The target is a CIP111-like protein from Pentapetalae.

Target sequence: MASRASVELHTLIYFRNQPIDTEARIVKIRSNGFIVFVPKYGIEGPVYLTTRAEKGSGEWRVDEQQQKIIKMDNNSLSYSVLQAVRIHMEVVERQPNRPKLQLTLIT

Starting nanobody, numbered sequentially rather than by an antibody scheme: QVQLQESGGGLVEAGGSLRLSCLGSGLTSGGFRRGWFRQAPGKEREFVASINPGIGDTNYADSVKGRFTISRDNAKNTVYLQMSSLKPEDTAVYYCAGGRGEDLDVWGQGTQVTVSS

Predicted complex (target, then binder):
């Protein structure tokens, strides 16, 4: 079995010029989004519902008992642990020589 | 390469309305969040509003809630900021910014909005 570093490198090489939309499942709720697992590729990563630049806007709240994140001004918009979502996967390099796989919520 | 271009700024009387536009070029489908920020002279740049065009969720700074509405026209790759009930303290350069991750790393040049009393 490949080491974690070898698996991460393989993932970056595979996706480098191959952005992909795929299904993922929410496995953990965070204050600014959630962590997903992508079954097709066996990878896990963060998805952000807010950016750092939106500081202080207070758009989402976490319900720890129900394991969901809920939009403050639209309670019908929420995401729960185990929920399926569609994501966009793309390798980005925001810092020189530090490529990373970025997962972005589509729907 | 994604580029963002603002338009629609100008001079408006207090209580008035103005619509800003943010045209995107070089966009790929899905998940490119766009937001509006503003910076008044001598102040730090502050968040105004944002939208994820895919799922349609919007965020607003408390200072503009109820007065500003962010929206999108995905066919035109354009995001709008409808500003109403404008106040002199809304005077600023307004910037459109966008990105896919936790940071907005594409920025427009800015458009001046001046609200006279």
């Amino acid at each position: 079995m490949a080491s974690r570093a070898s698996v991460e490198l393989h993932t970056l090489i595979y996706f480098r010029n191959q952005p992909i939309d795929t299904e993922a499942r929410i496995v953990k709720i965070r204050s600014n989004g959630f962590i997903v697992f992508v079954p097709k590729y066996g990878i896990e990563g963060p998805v952000y519902l807010t950016t750092r630049a939106e500081k202080g806007s207070g758009e989402w709240r976490v319900d720890e008992q129900q394991q969901k994140i809920i939009k403050m001004d639209n309670n019908s918009l929420s995401y729960s642990v185990l929920q399926a979502v569609r994501i966009h996967m793309e390798v980005v390099e925001r810092q020189p020589n530090r490529p990373k796989l970025q997962l972005t919520l589509i729907t | 390469q994604v580029q963002l271009q603002e338009s629609g700024g100008g001079l408006v009387e207090a209580g008035g309305s103005l619509r800003l536009s943010c045209l995107g070029s070089g966009l790929t489908s899905g998940g490119f969040r766009r937001g509006w920020f503003r910076q008044a002279p001598g102040k730090e740049r502050e968040f105004v509003a944002s939208i994820n065009p895919g799922i349609g969720d919007t965020n607003y700074a408390d200072s503009v809630k109820g007065r500003f509405t962010i929206s999108r026209d995905n066919a035109k790759n354009t995001v709008y900021l409808q500003m109403s009930s404008l106040k002199p303290e809304d005077t600023a350069v307004y910037y459109c910014a966008g990105g896919r991750g936790e940071d907005l790393d594409v920025w427009g040049q800015g458009t001046q909005v001046t609200v006279s009393s």

All structures and changes in binding described here come from computational prediction, not from lab measurements.

## Mutant 1: F32W

The nanobody's Phe32, in CDR1, has no stable contact with the target. With tryptophan there, the design ranks better, and it becomes the parent. Trp32 finds no steady partner either, although the binder's Arg100 gains a hydrogen bond to target His88. Any benefit is probably indirect, perhaps through the way the larger ring supports the loops.

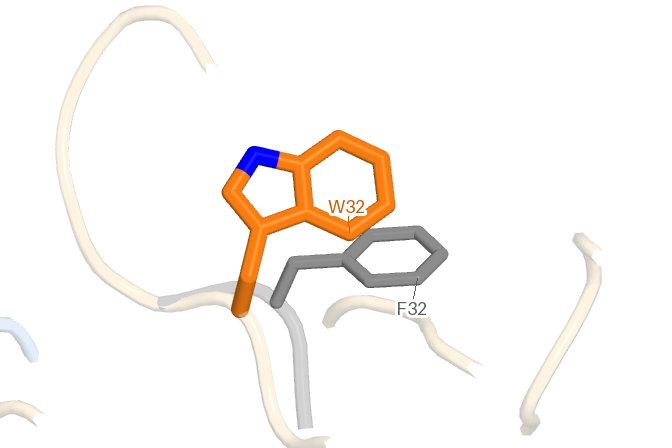
F32W, with no target residue near enough to draw; close-ups show the old side chain in gray, the new one in orange and target residues in blue. The close-ups each come from a single predicted structure, whose polar contacts are dashed; only those that persist from model to model count as bonds in the text.

## Mutant 2: G54L

Gly54 in CDR2 only grazes the target's C-terminal Ile106 and Thr107. Predicted affinity is essentially unchanged with leucine, so the parent stays. Leu54 packs against Ile106 and CDR1 gains hydrogen bonds, but the binder's Ile55 leaves Thr107 and its Arg100 leaves target His88. The gains and losses may simply cancel.

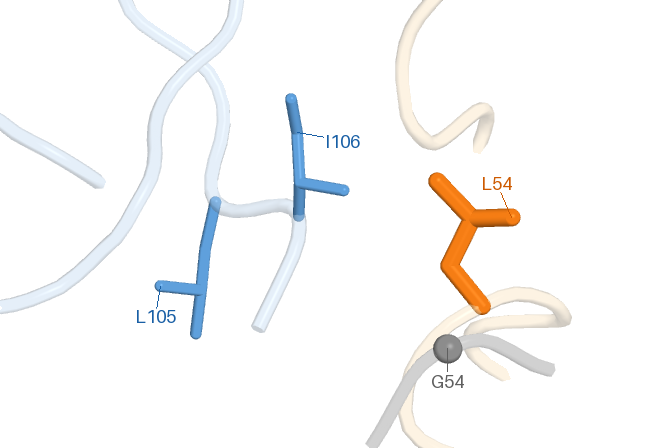
G54L beside target Leu105 and Ile106.

## Mutant 3: S50Y and N59S

Both CDR2 residues hydrogen-bond to Glu54 on a short target helix, and Asn59 also bonds to target Lys71 and rests against Ser57 and Gly58. The double mutant ranks far worse.

Tyr50 packs against target Thr51 and Glu54 without the hydrogen bond, while Ser59 keeps only its bond to Glu54. The binder's Arg33 loses both its salt bridge to Glu54 and its bond to the target's Leu49 backbone. A bulky ring could be crowding this polar cluster, but the two mutations cannot be judged separately.

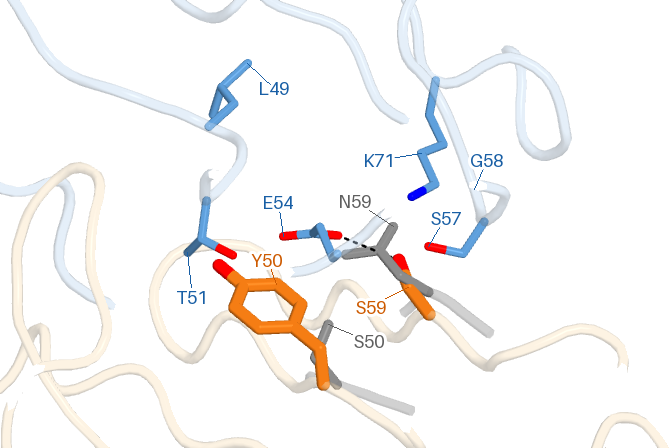
S50Y and N59S around target Leu49, Thr51, Glu54 and Lys71.

## Mutant 4: N59K

Here only the binder's Asn59 changes, giving up its hydrogen bonds to target Glu54 and Lys71. The mutant ranks level with the parent and is not kept. Lys59 forms a salt bridge with Glu54 and lies against target Ser57 and Glu59. A positive charge suits these acidic neighbors, but apparently only replaces what asparagine offered.

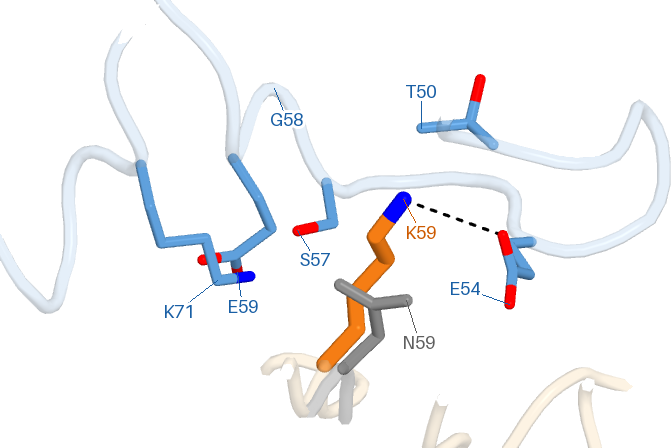
N59K near target Glu54, Ser57, Glu59 and Lys71.

## Mutant 5: I55V

Ile55 in CDR2 packs against Leu105 and Thr107, where the target's last strand runs into its tail. Removing a single carbon is computed to be strongly unfavorable. Val55 touches target Leu77 instead, and the binder's Asp57 comes off target Trp60. Isoleucine's reach and shape probably matter for seating CDR2 on this hydrophobic patch.

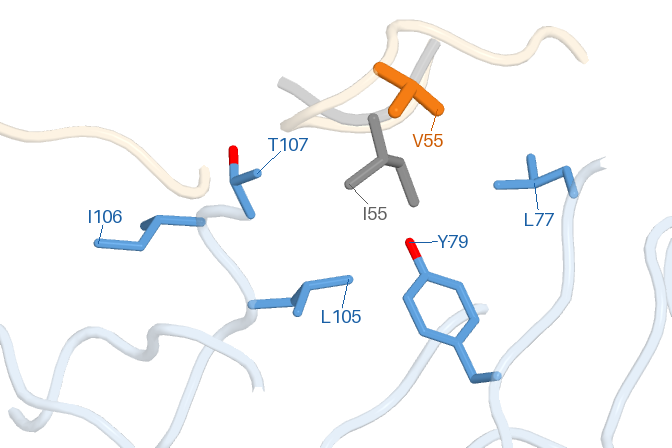
I55V among target Leu77, Tyr79, Leu105, Ile106 and Thr107.

## Mutant 6: S29R

Ser29 in CDR1 makes only glancing contact with target Asp21 and His88. The arginine mutant underperforms in silico. Arg29 merely brushes target Pro19, His88 and Glu90, forming no salt bridge. The binder's Arg33 gains contacts, but its Ile55 loses target Leu105 and Thr107, and its Arg100 loses the bond to His88. The long side chain seems to disturb the fit without anchoring itself.

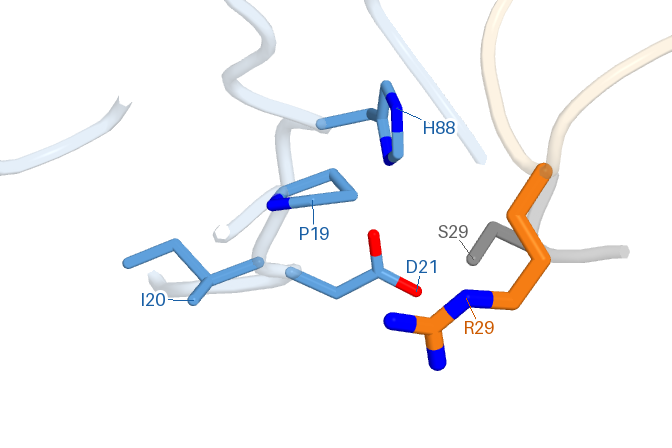
S29R near target Pro19, Ile20, Asp21 and His88.

## Mutant 7: N59Y

This mutation puts an aromatic ring in place of the binder's Asn59, the hydrogen-bond partner of target Glu54 and Lys71. The modelled interface deteriorates sharply.

Locally, tyrosine looks attractive: it packs against target Thr50, Glu54, Ser57, Gly58 and Lys71 and hydrogen-bonds to Trp60. However, the binder's Arg33 switches its backbone partner from target Leu49 to Tyr48, and its Ile55 again loses Leu105 and Thr107. Since flexible lysine is tolerated here, the rigid ring may be forcing the neighbors out of position.

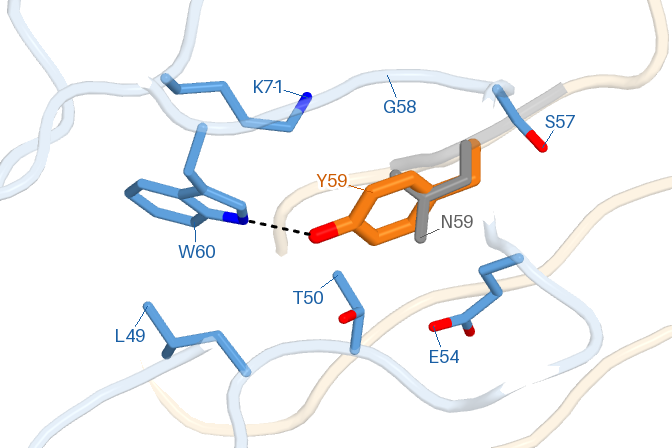
N59Y among target Thr50, Glu54, Ser57, Trp60 and Lys71.

## Mutant 8: G101D

Gly101 in CDR3 sits in light contact with target Thr50, Thr51, Gln102 and Thr104. Predicted affinity is lower with aspartate. Asp101 does pack against target Tyr48 and form a salt bridge with Arg94, while the binder's Arg100 loses its bond to target His88. The contacts do not clearly explain the drop; the loop may need glycine's small size or backbone freedom.

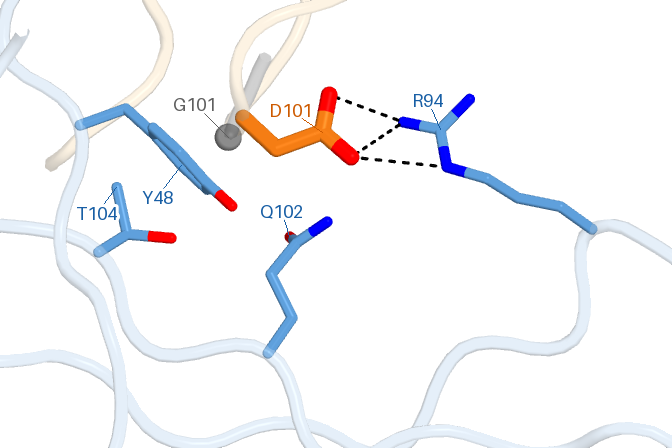
G101D beside target Tyr48, Arg94, Gln102 and Thr104.

## Mutant 9: P53E and N59I

In CDR2, Pro53 has no steady target partner, while Asn59 bonds to target Glu54 and Lys71. Together the mutations outperform the parent in silico, and both are carried forward.

Glu53 makes no stable contact, and Ile59 packs against target Glu59 without asparagine's hydrogen bonds. The binder's Ile55 also releases target Thr107, and its Arg100 releases His88. Nothing here accounts for the gain. Replacing proline might relax the loop, but neither mutation can be credited alone.

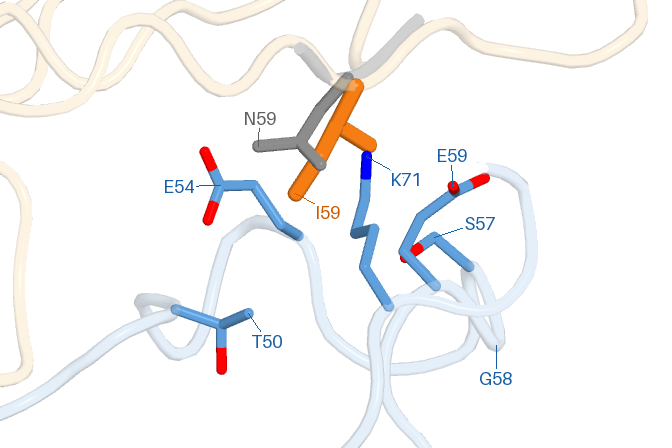
N59I near target Glu54, Ser57, Glu59 and Lys71.

## Mutant 10: G31I

Gly31 in CDR1 skims target Thr104, Leu105 and Ile106. The modelled interface improves with isoleucine, making this the new parent.

Ile31 has no steady contact itself, but its neighbors gain some: Trp32 now packs against target Tyr48 and Leu49, and the Gly30 backbone bonds to target Gln102. Meanwhile the binder's Arg100 gives up target Glu90 and Thr104, and its Leu104 leaves Thr51. A branched residue replacing glycine probably reshapes CDR1 so that the tryptophan reaches the target.

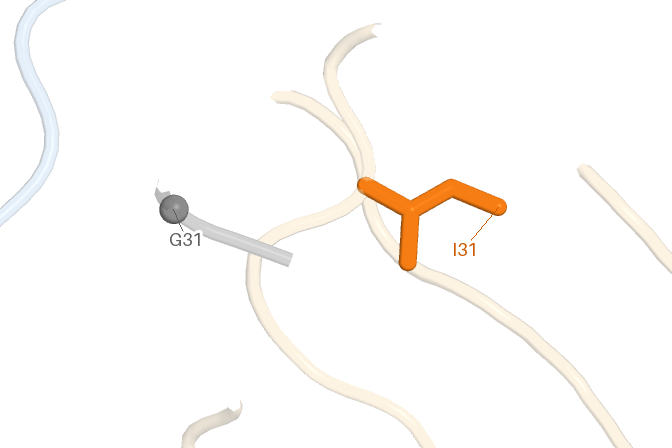
G31I, with the old binder laid onto the new pose and no target residue close enough to draw.

## Mutant 11: G54S

In this parent, the binder's Gly54 lies loosely against target Leu105, Ile106 and Thr107. Serine is computed to be neutral and is not adopted. Ser54 packs against Ile106, and in CDR3, Asp103 and Asp105 gain salt bridges to target Arg94. As with leucine, extra contact at this spot seems to count for little.

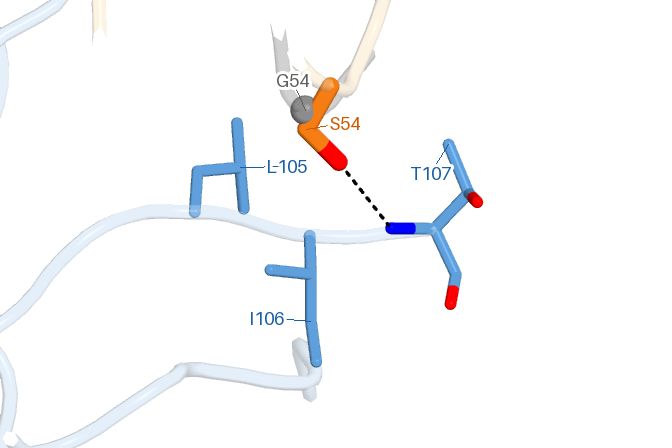
G54S beside target Leu105, Ile106 and Thr107.

## Mutant 12: G54S and I59N

The same replacement of the lightly touching Gly54 is paired with reverting the binder's Ile59, which packs against target Glu54 and Glu59. The ranking barely moves, and the parent is retained.

Ser54 again meets target Ile106, while Asn59 only brushes its surroundings. Losses include the bond from the binder's Arg33 to target Leu49 and the salt bridge from framework Lys65 to target Glu59. Since G54S alone is neutral too, isoleucine seems to have little advantage over asparagine in this background.

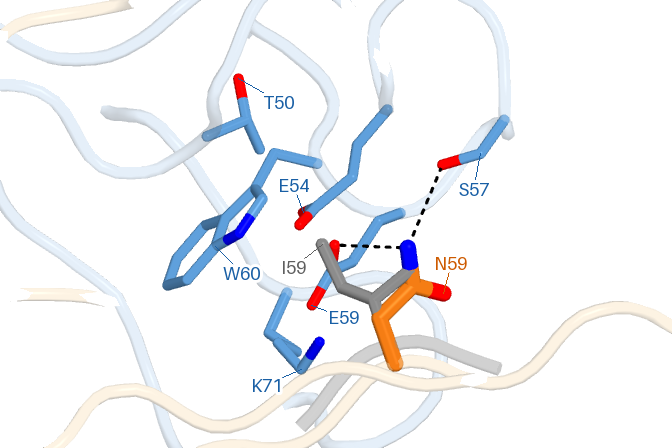
I59N near target Glu54, Ser57, Glu59 and Lys71.

## Mutant 13: W32R and I55W

The binder's Trp32 now lies across target Tyr48, Leu49, Thr50, Thr51 and Thr104, and its Ile55 rests on Leu105 and Ile106. Changing both is computed to be highly unfavorable. No reliable binding pose emerges, so new contacts cannot be read. Putting a charge in place of a well-packed ring could be responsible, as could overfilling the isoleucine's site.

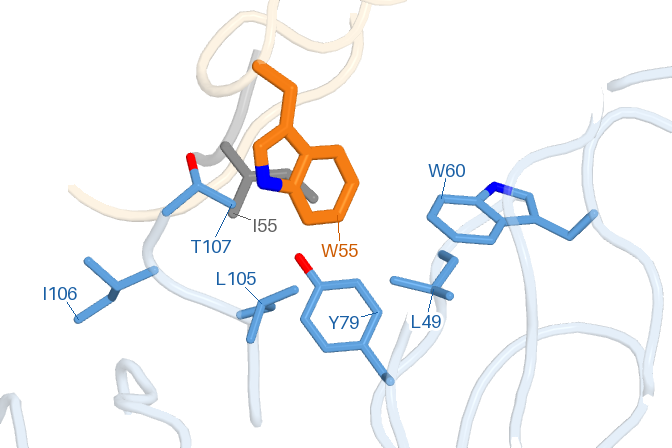
I55W with target Leu49, Trp60, Tyr79, Leu105 and Ile106.

## Mutant 14: D57A

Asp57 in CDR2 packs against Trp60, Lys71 and Leu77 on the target's strands and forms a salt bridge with Lys71. The alanine mutant ranks worse. Ala57 hardly reaches these residues and cannot pair with the lysine, so the loss of both charge and packing is the likely cause.

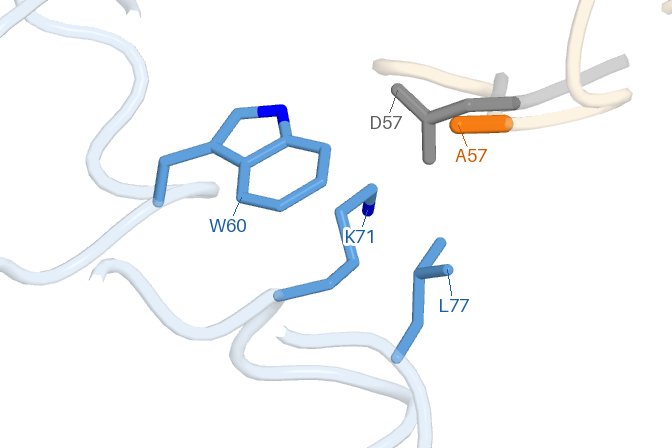
D57A facing target Trp60, Lys71 and Leu77.

## Mutant 15: L104V

Leu104 in CDR3 packs against Ala53 on the target helix. With valine, predicted affinity falls. Val104 only grazes target Thr51 and Ala53, and the whole pose shifts. Some new contacts appear, but in CDR1, Ser29 loses target Glu90, Gly30 loses Gln102 and Trp32 loses Tyr48. Leucine's length may act as a prop that keeps the other loops aligned.

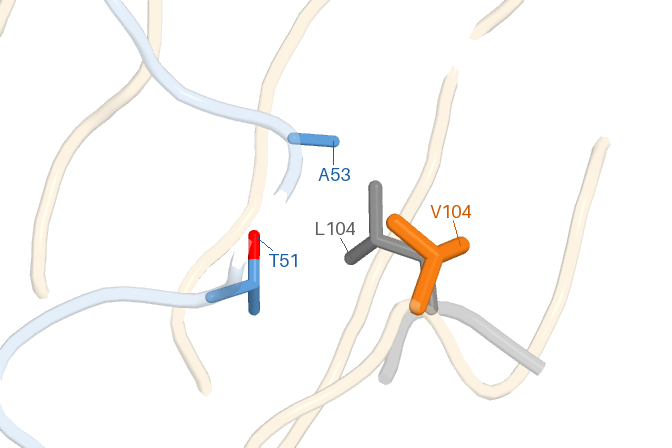
L104V next to target Thr51 and Ala53.

## Mutant 16: R33Y and E102Y

Arg33 in CDR1 forms a salt bridge with target Glu54, bonds to the Leu49 backbone and packs against Thr51. Glu102 in CDR3 rests on target Tyr48 and holds Arg52 by a salt bridge and a backbone hydrogen bond. The double tyrosine mutant underperforms badly in silico, and its pose is too uncertain to interpret. Removing both charge pairs with the helix is a plausible cause, though their shares are unknown.

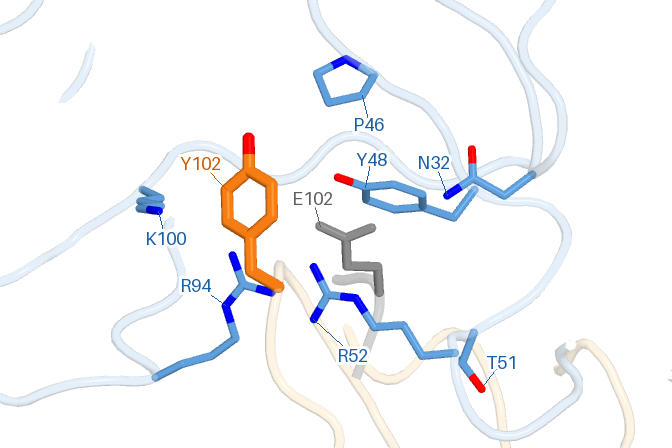
E102Y near target Tyr48, Thr51, Arg52 and Arg94, with the mutant laid onto the earlier design's pose.

## Mutant 17: D57E

This mutation lengthens the binder's Asp57, which pairs with target Lys71 and packs against Trp60 and Leu77. Predicted affinity stays about the same, and aspartate remains in the parent. Glu57 preserves those contacts and adds a hydrogen bond to Trp60. Taken with the alanine result, this suggests that the site needs an acidic side chain but is lenient about its length.

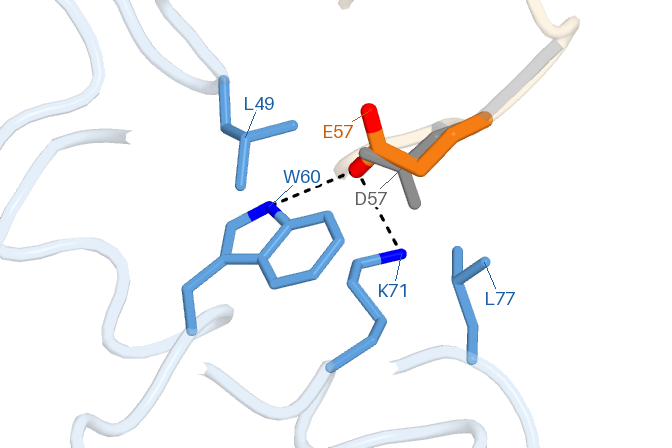
D57E facing target Trp60, Lys71 and Leu77.

## Mutant 18: R100K and E102M

In CDR3, Arg100 packs against target Arg94 and makes a backbone hydrogen bond with it, while Glu102 contacts target Tyr48 and pairs with Arg52. The modelled interface deteriorates greatly.

Lys100 turns to target Glu90 and Gln102. Met102 keeps the packing and the backbone bond but cannot form the salt bridge. In CDR1, Gly30 loses target Gln102, and Trp32 loses Leu49 and Thr50. The missing charge pair is a reasonable suspect, but R100K may contribute as well.

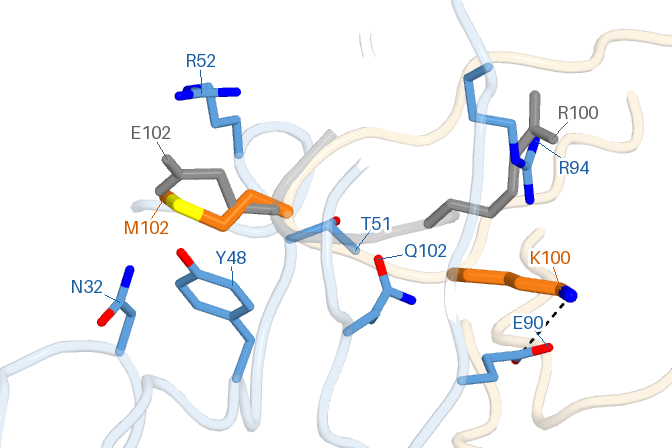
R100K and E102M among target Tyr48, Arg52, Glu90, Arg94 and Gln102.

## The resulting design

The best design overall is mutant 10, which carries G31I, F32W, P53E and N59I. It ranks far better than the starting nanobody, and its interface is predicted with confidence.

Final sequence: QVQLQESGGGLVEAGGSLRLSCLGSGLTSGIWRRGWFRQAPGKEREFVASINEGIGDTIYADSVKGRFTISRDNAKNTVYLQMSSLKPEDTAVYYCAGGRGEDLDVWGQGTQVTVSS

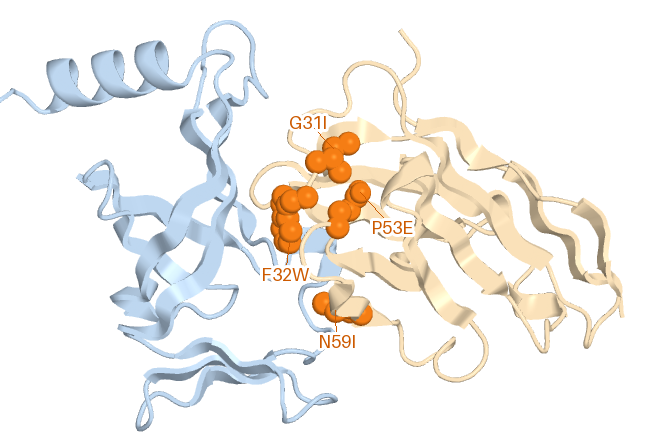
The final complex, with the target in pale blue, the binder in pale orange and side chains that differ from the start as orange spheres.

## What this target wants

The predictions favor charges that complement the target's short helix: binder Arg33, helped by a small polar Ser50, against Glu54, and binder Glu102 and Asp103 against Arg52. The support for Arg33, Ser50 and Glu102 comes from contacts and double mutants, and Asp103 is never varied. Single mutants give firmer support for an acidic residue at binder position 57, opposite target Lys71.

Around these charges, the models favor closely fitted hydrophobic residues. Binder Ile55 sits on target Leu105 and Ile106, Leu104 sits on target Ala53, and Trp32, apparently positioned by Ile31, covers the target from Tyr48 to Thr51. Binder position 54 is tolerant, and position 59 accepts asparagine, lysine or isoleucine. Glu53 is part of the best design, with no clear role.

The predictions argue against shortening the binder's Ile55 or Leu104 to valine, stripping its paired charges, or introducing tyrosine at 59, arginine at 29 or aspartate at 101. A new local contact is a poor guide on this surface, so check whether the rest of the interface stays seated.